# Antibody Substitutions Against a Copper-Ion-Binding Protein

The target is a copper-ion-binding protein, shown here by a sequence that may be only one of its domains.

Target sequence: MSMVDLQVEGMSCGSCVKHVTKALQPLPGVRGVEVDLPSGRVRVSGELAQGSAPLLMALTDAGYPAKLATDASSPAATSQPKASGCHSGGTGGCGCR

Starting antibody, heavy chain (HC) and light chain (LC) variable domains, each numbered sequentially: VH: EVQLVESGGGLVQPGGSLRLSCAASEFTISSPFMSWVRQAPGKGLEWVSVIYTSGYTRYADSVKGRFTISRDNSKNTLYLQMNSLRAEDTGVYYCARGESRRLEYWGQGTLVTVSS VL: DIQMTQSPSSLSASVGDRVTITCQASQDIDAFNNWYQQKPGKAPKLLIFDASNLQTGVPSRFSASGSGTDFTFTISSLQPEDIATYYCHQAFRMPWTFGQGTRLEIK

Every structure and every effect on affinity described below is computed, read from how a structure prediction model judges the interface, and nothing has been measured.

## HC arginine 58 to leucine, LC phenylalanine 92 to serine

The first candidate changes two CDR residues of the starting design. In CDR-H2, the side chain of HC Arg58 hydrogen-bonds to the backbone of target Thr60. In CDR-L3, LC Phe92 lays its ring against target His19.

Predicted affinity falls steeply, and the starting design remains the best. The model finds no reliable placement for this candidate, so its new contacts cannot be read. A likely reason is that leucine's side chain cannot hydrogen-bond and serine offers little surface to His19, though the pair cannot be separated.

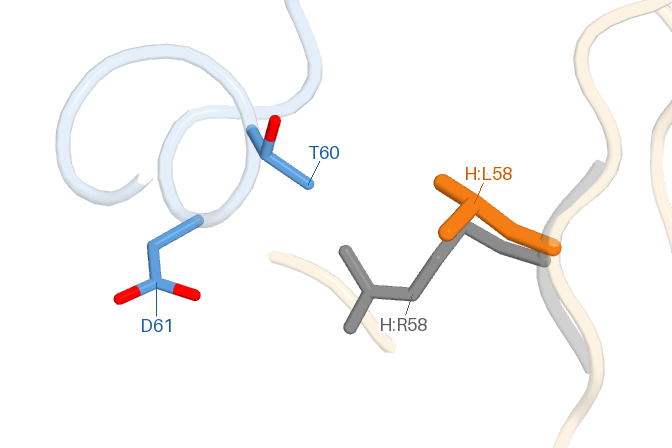
HC arginine 58 to leucine near target Thr60 and Asp61, laid onto the earlier design's pose, with the old side chain in gray, the new one in orange and target residues in blue. Each close-up shows one of several predicted models, with close polar atoms joined by dashes; a bond that most other predictions lack is treated as absent in the text.

## HC tyrosine 52 to phenylalanine, LC asparagine 33 to leucine

The next candidate also starts from the original antibody. HC Tyr52, in CDR-H2, packs against target Glu9 and Pro65, and its side chain hydrogen-bonds to the backbone of Gly63. LC Asn33, in CDR-L1, has no steady contact with the target.

Predicted affinity is essentially unchanged, so neither substitution is adopted. HC Phe52 packs on Gly63 and Pro65, and LC Leu33 still touches nothing steadily. Elsewhere, LC Asp30 gains a salt bridge with target Lys18 and packs on Lys22. Phenylalanine keeps the aromatic ring while giving up the hydroxyl, which may be why so little is lost.

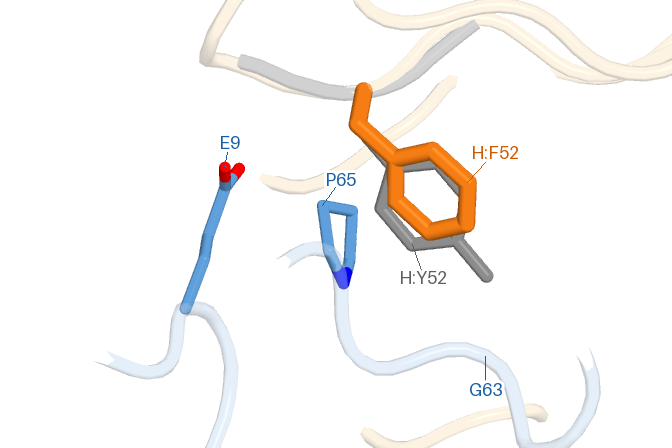
HC tyrosine 52 to phenylalanine beside target Glu9, Gly63 and Pro65, with the old binder laid onto the new pose.

## LC phenylalanine 32 to asparagine

A single substitution in CDR-L1 comes next. In the starting design, LC Phe32 packs on target Ser15 and His19.

Predicted affinity again stays about level, and the starting design stands. The whole pose shifts. LC Asn32 keeps its packing on His19 but not on Ser15, while HC Arg101 now packs on and hydrogen-bonds to His19, giving up its bonds to the backbone of Ala62 and Gly63. LC Asp30 gains a salt bridge with Lys18, and HC Thr53 loses a hydrogen bond to Glu9. These gains and losses may roughly cancel.

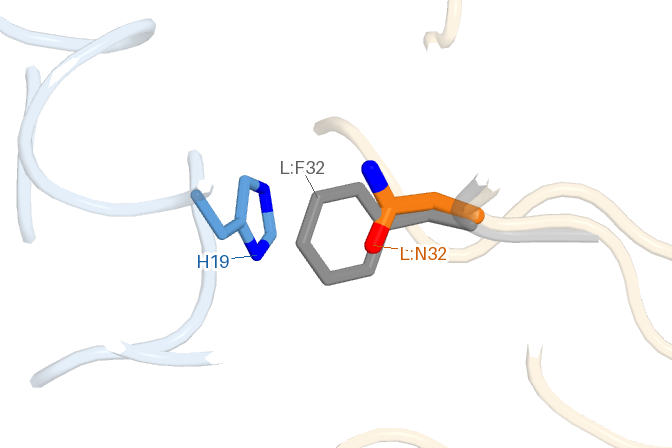
LC phenylalanine 32 to asparagine at target His19, with the old binder laid onto the new pose.

## HC tyrosine 52 to phenylalanine, HC tyrosine 56 to leucine

This candidate pairs the earlier position 52 substitution with a second one in CDR-H2. HC Tyr52 has the contacts already described, with Glu9, Pro65 and the backbone of Gly63. HC Tyr56 packs on target Thr60 and Pro65.

There is no real change in predicted affinity, and the starting design is kept. HC Phe52 packs on Thr60, Gly63 and Pro65, while HC Leu56 reaches only Thr60. The backbone of HC Thr53 and both the backbone and side chain of HC Ser54 lose their hydrogen bonds to Glu9. In exchange, HC Arg58 packs on Thr60 and bonds to the backbone of Met57, and LC Asp30 forms a salt bridge with Lys18. The new contacts may compensate for the lost ones.

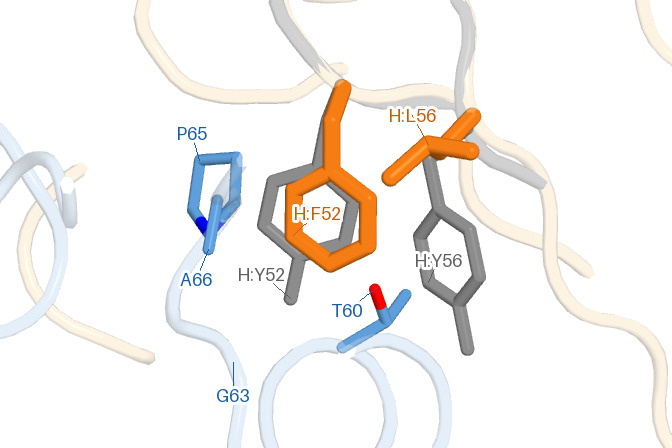
HC tyrosine 52 to phenylalanine and HC tyrosine 56 to leucine near target Thr60, Gly63, Pro65 and Ala66, with the old binder laid onto the new pose.

## HC tyrosine 52 to isoleucine, HC serine 100 to methionine, LC phenylalanine 92 to arginine

Three loops change together here. HC Tyr52 packs on Glu9 and Pro65 and bonds to the backbone of Gly63. HC Ser100, in CDR-H3, hydrogen-bonds to target Ser12, and LC Phe92 packs on His19.

Predicted affinity drops sharply, and nothing is carried forward. With no dependable pose, there are no new contacts to interpret. The candidate loses two aromatic rings and a small polar side chain at once, a plausible reason for the fall, but the three effects cannot be told apart.

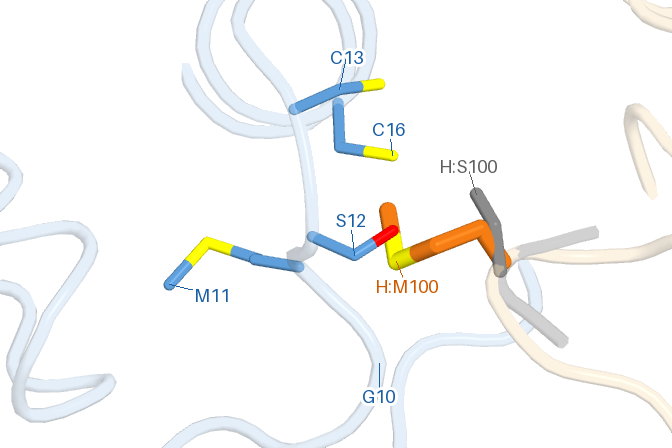
HC serine 100 to methionine near target Gly10, Met11, Ser12, Cys13 and Cys16, laid onto the earlier design's pose.

## HC tyrosine 52 to leucine

Position 52 is now tested alone. The residue replaced is the same HC Tyr52, resting on Glu9 and Pro65 with its side chain bonded to the backbone of Gly63.

Predicted affinity falls, though less severely than for the triple candidate, and the best design so far is still the starting one. The model gives no trustworthy pose. Leucine is greasy but not aromatic. Since phenylalanine was tolerated here, the ring probably matters more than the hydroxyl.

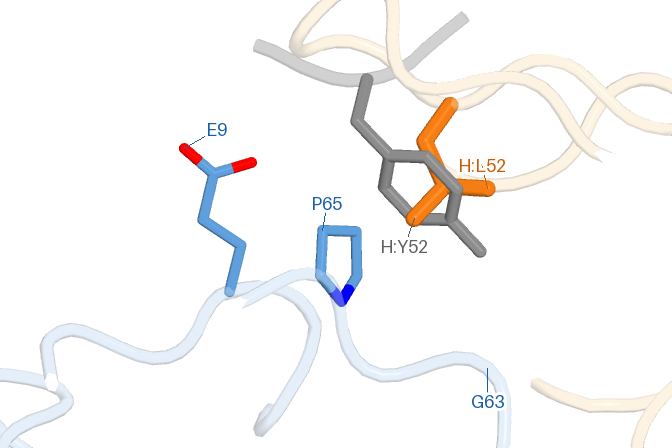
HC tyrosine 52 to leucine beside target Glu9, Gly63 and Pro65.

## HC serine 54 to alanine, HC tyrosine 56 to isoleucine

Both substitutions lie in CDR-H2. HC Ser54 hydrogen-bonds to target Glu9 through its backbone and its side chain, and HC Tyr56 packs on Thr60 and Pro65.

Predicted affinity falls, and both changes are dropped. The placement is too uncertain to show what replaces the old contacts. Alanine cannot make the side-chain bond, but an earlier candidate lost both Ser54 bonds, and had leucine at 56, without a drop. The contacts therefore do not explain this result.

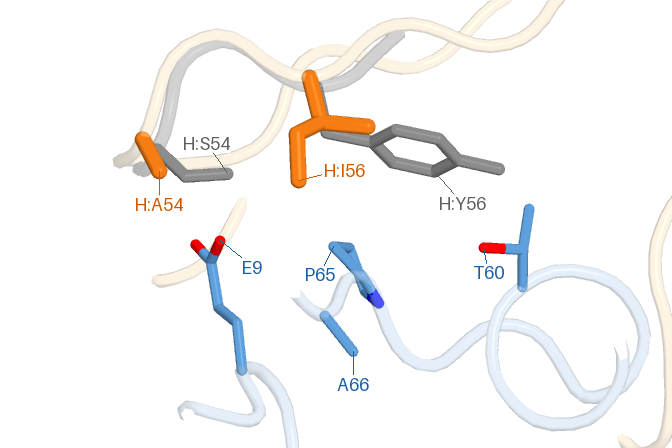
HC tyrosine 56 to isoleucine and HC serine 54 to alanine near target Glu9, Thr60, Pro65 and Ala66, laid onto the earlier design's pose.

## HC threonine 53 to lysine

One CDR-H2 residue changes. HC Thr53 makes two kinds of hydrogen bond to target Glu9, one from its backbone and one from its side chain.

Predicted affinity rises, and HC Lys53 is carried forward in a new best design. The backbone bond to Glu9 remains, while the side-chain bond is gone. Because lysine is positive and glutamate negative, general charge attraction may help, although the model shows no salt bridge between them.

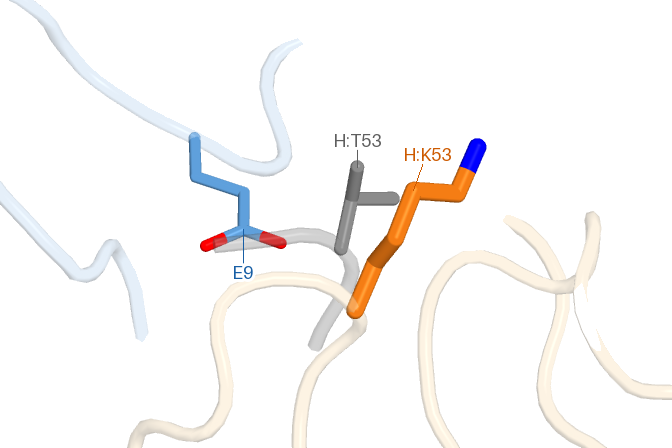
HC threonine 53 to lysine at target Glu9.

## HC serine 100 to histidine, LC phenylalanine 92 to tryptophan

Building on HC Lys53, this candidate alters both CDR3 loops. HC Ser100 hydrogen-bonds to target Ser12. LC Phe92 packs on His19 and also bonds to it through its backbone.

Predicted affinity rises again, and both substitutions join the best design so far. HC His100 keeps the bond to Ser12, packs on Ser12, Gly93 and Cys94, and bonds through its side chain to the backbone of Gly92. LC Trp92 keeps both contacts with His19 and adds packing on Lys22. Larger aromatic side chains covering more of the target probably help, but the gain cannot be divided between them.

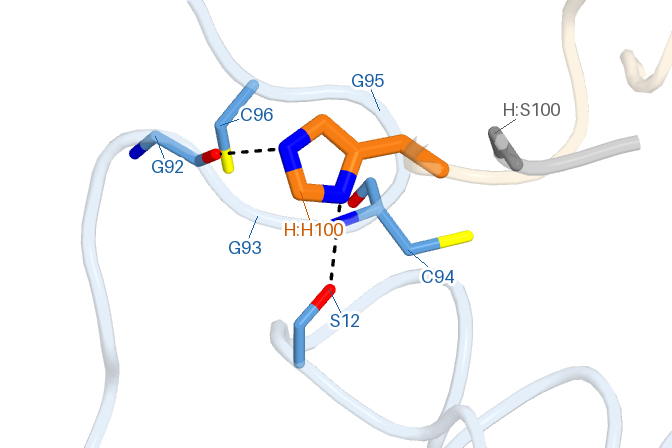
HC serine 100 to histidine near target Ser12, Gly92, Gly93, Cys94, Gly95 and Cys96.

## HC tyrosine 52 to leucine, HC histidine 100 to asparagine

Leucine at 52 returns, now alongside a change to the new histidine. HC Tyr52 still contacts Glu9, Pro65 and the backbone of Gly63. HC His100 has the contacts just described, with Ser12 and the 92 to 94 stretch.

Predicted affinity falls a long way, and both residues stay as they were. HC Leu52 packs only on Pro65, and HC Asn100 makes just faint contact with Ser12 and Cys96. LC Arg93 gains packing on Asp61, while LC Phe32 loses Ser15. Two aromatic rings are gone, which likely contributes; leucine 52 also fell alone, but asparagine's share is unknown.

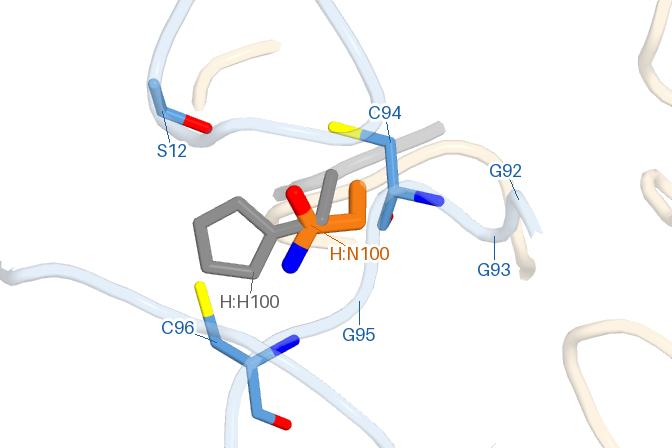
HC histidine 100 to asparagine near target Ser12, Gly92, Gly93, Cys94, Gly95 and Cys96.

## HC arginine 102 to tyrosine

This CDR-H3 substitution replaces HC Arg102, which only grazes target Gly93 and Gly95.

Predicted affinity holds steady, and arginine is retained. HC Tyr102 packs on Gly95. The original side chain contributed little contact here, so there was perhaps little to lose.

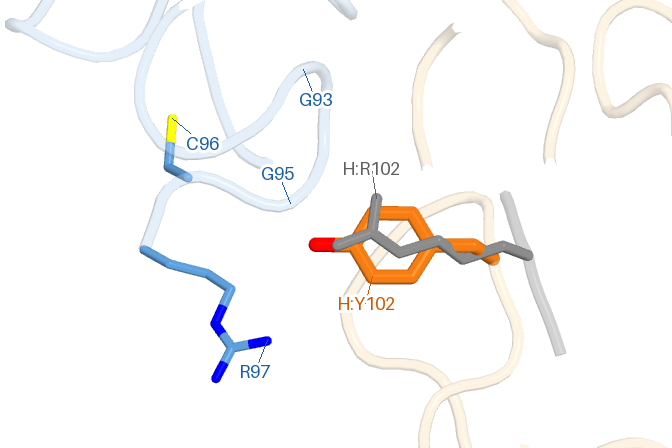
HC arginine 102 to tyrosine near target Gly93, Gly95, Cys96 and Arg97.

## HC arginine 101 to lysine

The neighboring CDR-H3 residue is tested by itself. The side chain of HC Arg101 hydrogen-bonds to the backbone of target Ala62 and Gly63 and packs on Tyr64.

Predicted affinity barely differs, and the best design so far keeps its arginine. HC Lys101 retains the bond to the backbone of Gly63 and the packing on Tyr64, but loses Ala62. Lysine is also long and positively charged, a likely reason the swap is tolerated.

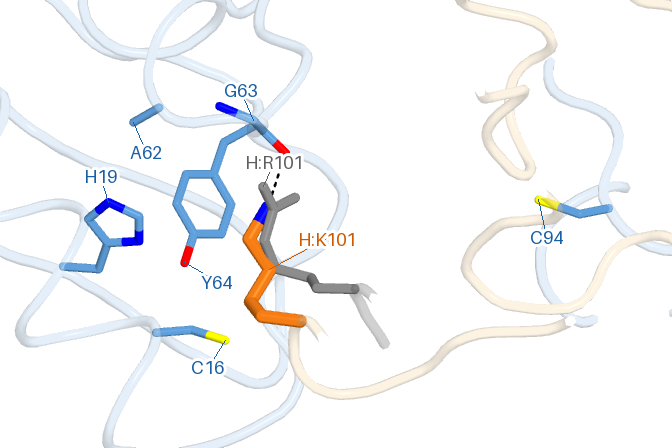
HC arginine 101 to lysine near target Cys16, His19, Ala62, Gly63, Tyr64 and Cys94.

## HC arginine 58 to proline, LC aspartate 30 to serine, LC leucine 54 to isoleucine

HC Arg58 packs on Thr60 and bonds through its side chain to that residue's backbone. LC Asp30, in CDR-L1, forms a salt bridge with target Lys22. LC Leu54, in CDR-L2, makes a backbone hydrogen bond to target Arg97.

Predicted affinity falls heavily, and all three substitutions are discarded. No confident arrangement emerges to show new contacts. Proline's side chain cannot hydrogen-bond, and serine lacks the charge to pair with lysine; either loss could contribute, but the combination hides each one's share.

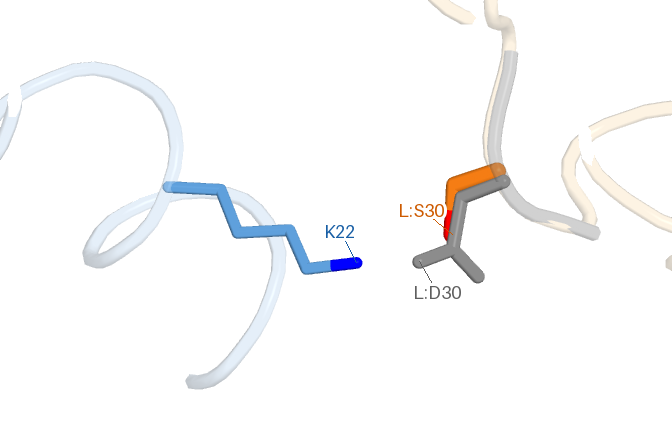
LC aspartate 30 to serine at target Lys22, laid onto the earlier design's pose.

## HC phenylalanine 33 to tyrosine, HC arginine 101 to lysine, HC glutamate 104 to alanine

Lysine 101 reappears with two new partners. HC Arg101 bonds to the backbone of Ala62 and Gly63 and packs on Tyr64. HC Phe33, in CDR-H1, and HC Glu104, in CDR-H3, have no steady target contact.

Predicted affinity rises, and all three substitutions are carried forward. HC Lys101 bonds to the backbone of Ala62 and packs on Tyr64, while positions 33 and 104 still make no steady contact. LC Arg93 gains packing on Asp61. Lysine 101 alone made no real difference, so the gain probably depends on the other changes or the combination. The contacts do not say how.

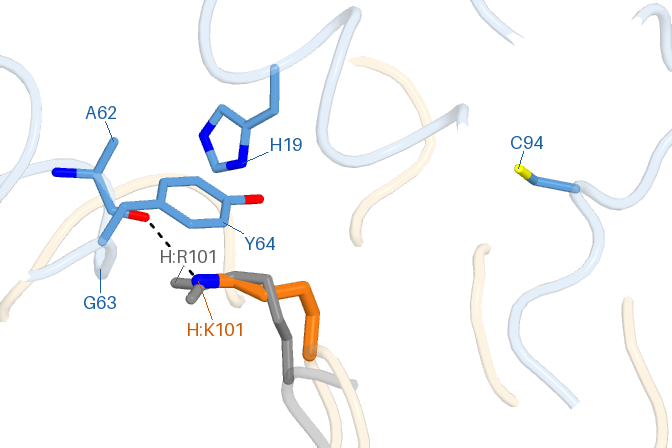
HC arginine 101 to lysine near target His19, Ala62, Gly63, Tyr64 and Cys94.

## HC lysine 53 to tyrosine, HC histidine 100 to phenylalanine, LC aspartate 30 to tryptophan

HC Lys53 bonds to Glu9 through its backbone. HC His100 hydrogen-bonds to Ser12, packs on Ser12 and Cys96, and bonds through its side chain to the backbone of Cys96. LC Asp30 holds salt bridges with target Lys18 and Lys22.

Predicted affinity plunges, and none of the three is kept. The model again offers no reliable pose. The candidate gives up a positive charge near Glu9 and a negative one near two lysines, which may explain part of the loss, but no single substitution can be blamed.

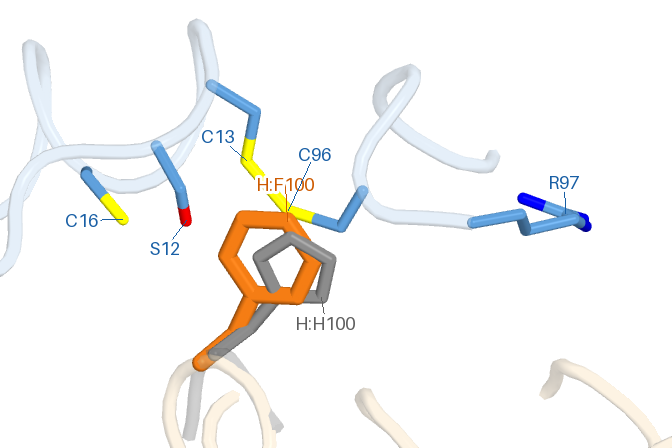
HC histidine 100 to phenylalanine near target Ser12, Cys13, Cys16, Cys96 and Arg97, laid onto the earlier design's pose.

## The final design

The overall best is the candidate that introduced HC Tyr33, Lys101 and Ala104, on top of HC Lys53, HC His100 and LC Trp92. Its predicted affinity is far above the starting antibody's.

Final design, HC and LC: VH: EVQLVESGGGLVQPGGSLRLSCAASEFTISSPYMSWVRQAPGKGLEWVSVIYKSGYTRYADSVKGRFTISRDNSKNTLYLQMNSLRAEDTGVYYCARGEHKRLAYWGQGTLVTVSS VL: DIQMTQSPSSLSASVGDRVTITCQASQDIDAFNNWYQQKPGKAPKLLIFDASNLQTGVPSRFSASGSGTDFTFTISSLQPEDIATYYCHQAWRMPWTFGQGTRLEIK

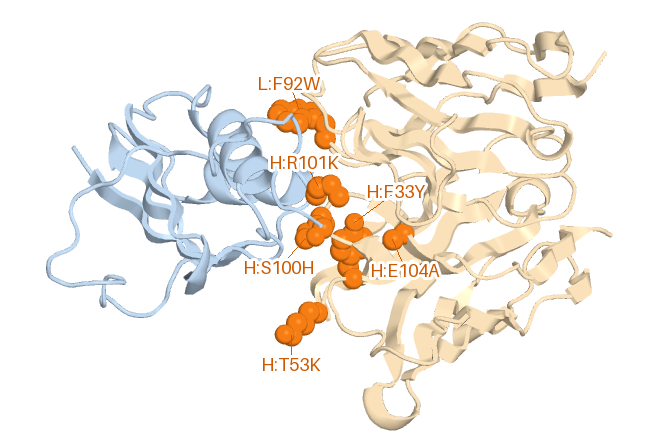
The whole final complex, with the target in pale blue, the binder in pale orange and the side chains that differ from the start as orange spheres.

## What this target wants from a binder

Against the Glu9, Gly63 and Pro65 surface, the predictions favor an aromatic residue at HC 52. Tyrosine and phenylalanine score alike, while leucine falls even alone. Beside it, lysine at HC 53 is the clearest single gain, fitting the negative charge of Glu9.

Near Thr60, keeping HC Arg58 is the cautious choice: both candidates without it fall far, though always with other changes. HC 101 accepts arginine or lysine, so a long, positive side chain suits the Ala62 to Tyr64 stretch. HC 102 tolerates tyrosine.

At HC 100, histidine arrives with a gain and reaches both Ser12 and the cysteine- and glycine-rich tail. Methionine, asparagine and phenylalanine appear only in combinations that fall. At LC 92, a large aromatic residue is favored against His19; serine and arginine appear only in failing combinations. An acidic LC Asp30 suits Lys18 and Lys22, and removing it coincides with steep losses, again never in isolation. LC 32 tolerates asparagine, at least in the starting design.

The predictions therefore advise against trading the ring at HC 52 for an aliphatic chain, and against replacing several contact residues at once. HC 54 and 56 remain unresolved, as does the benefit that arrives with HC Tyr33 and Ala104, which improve the prediction without touching the target.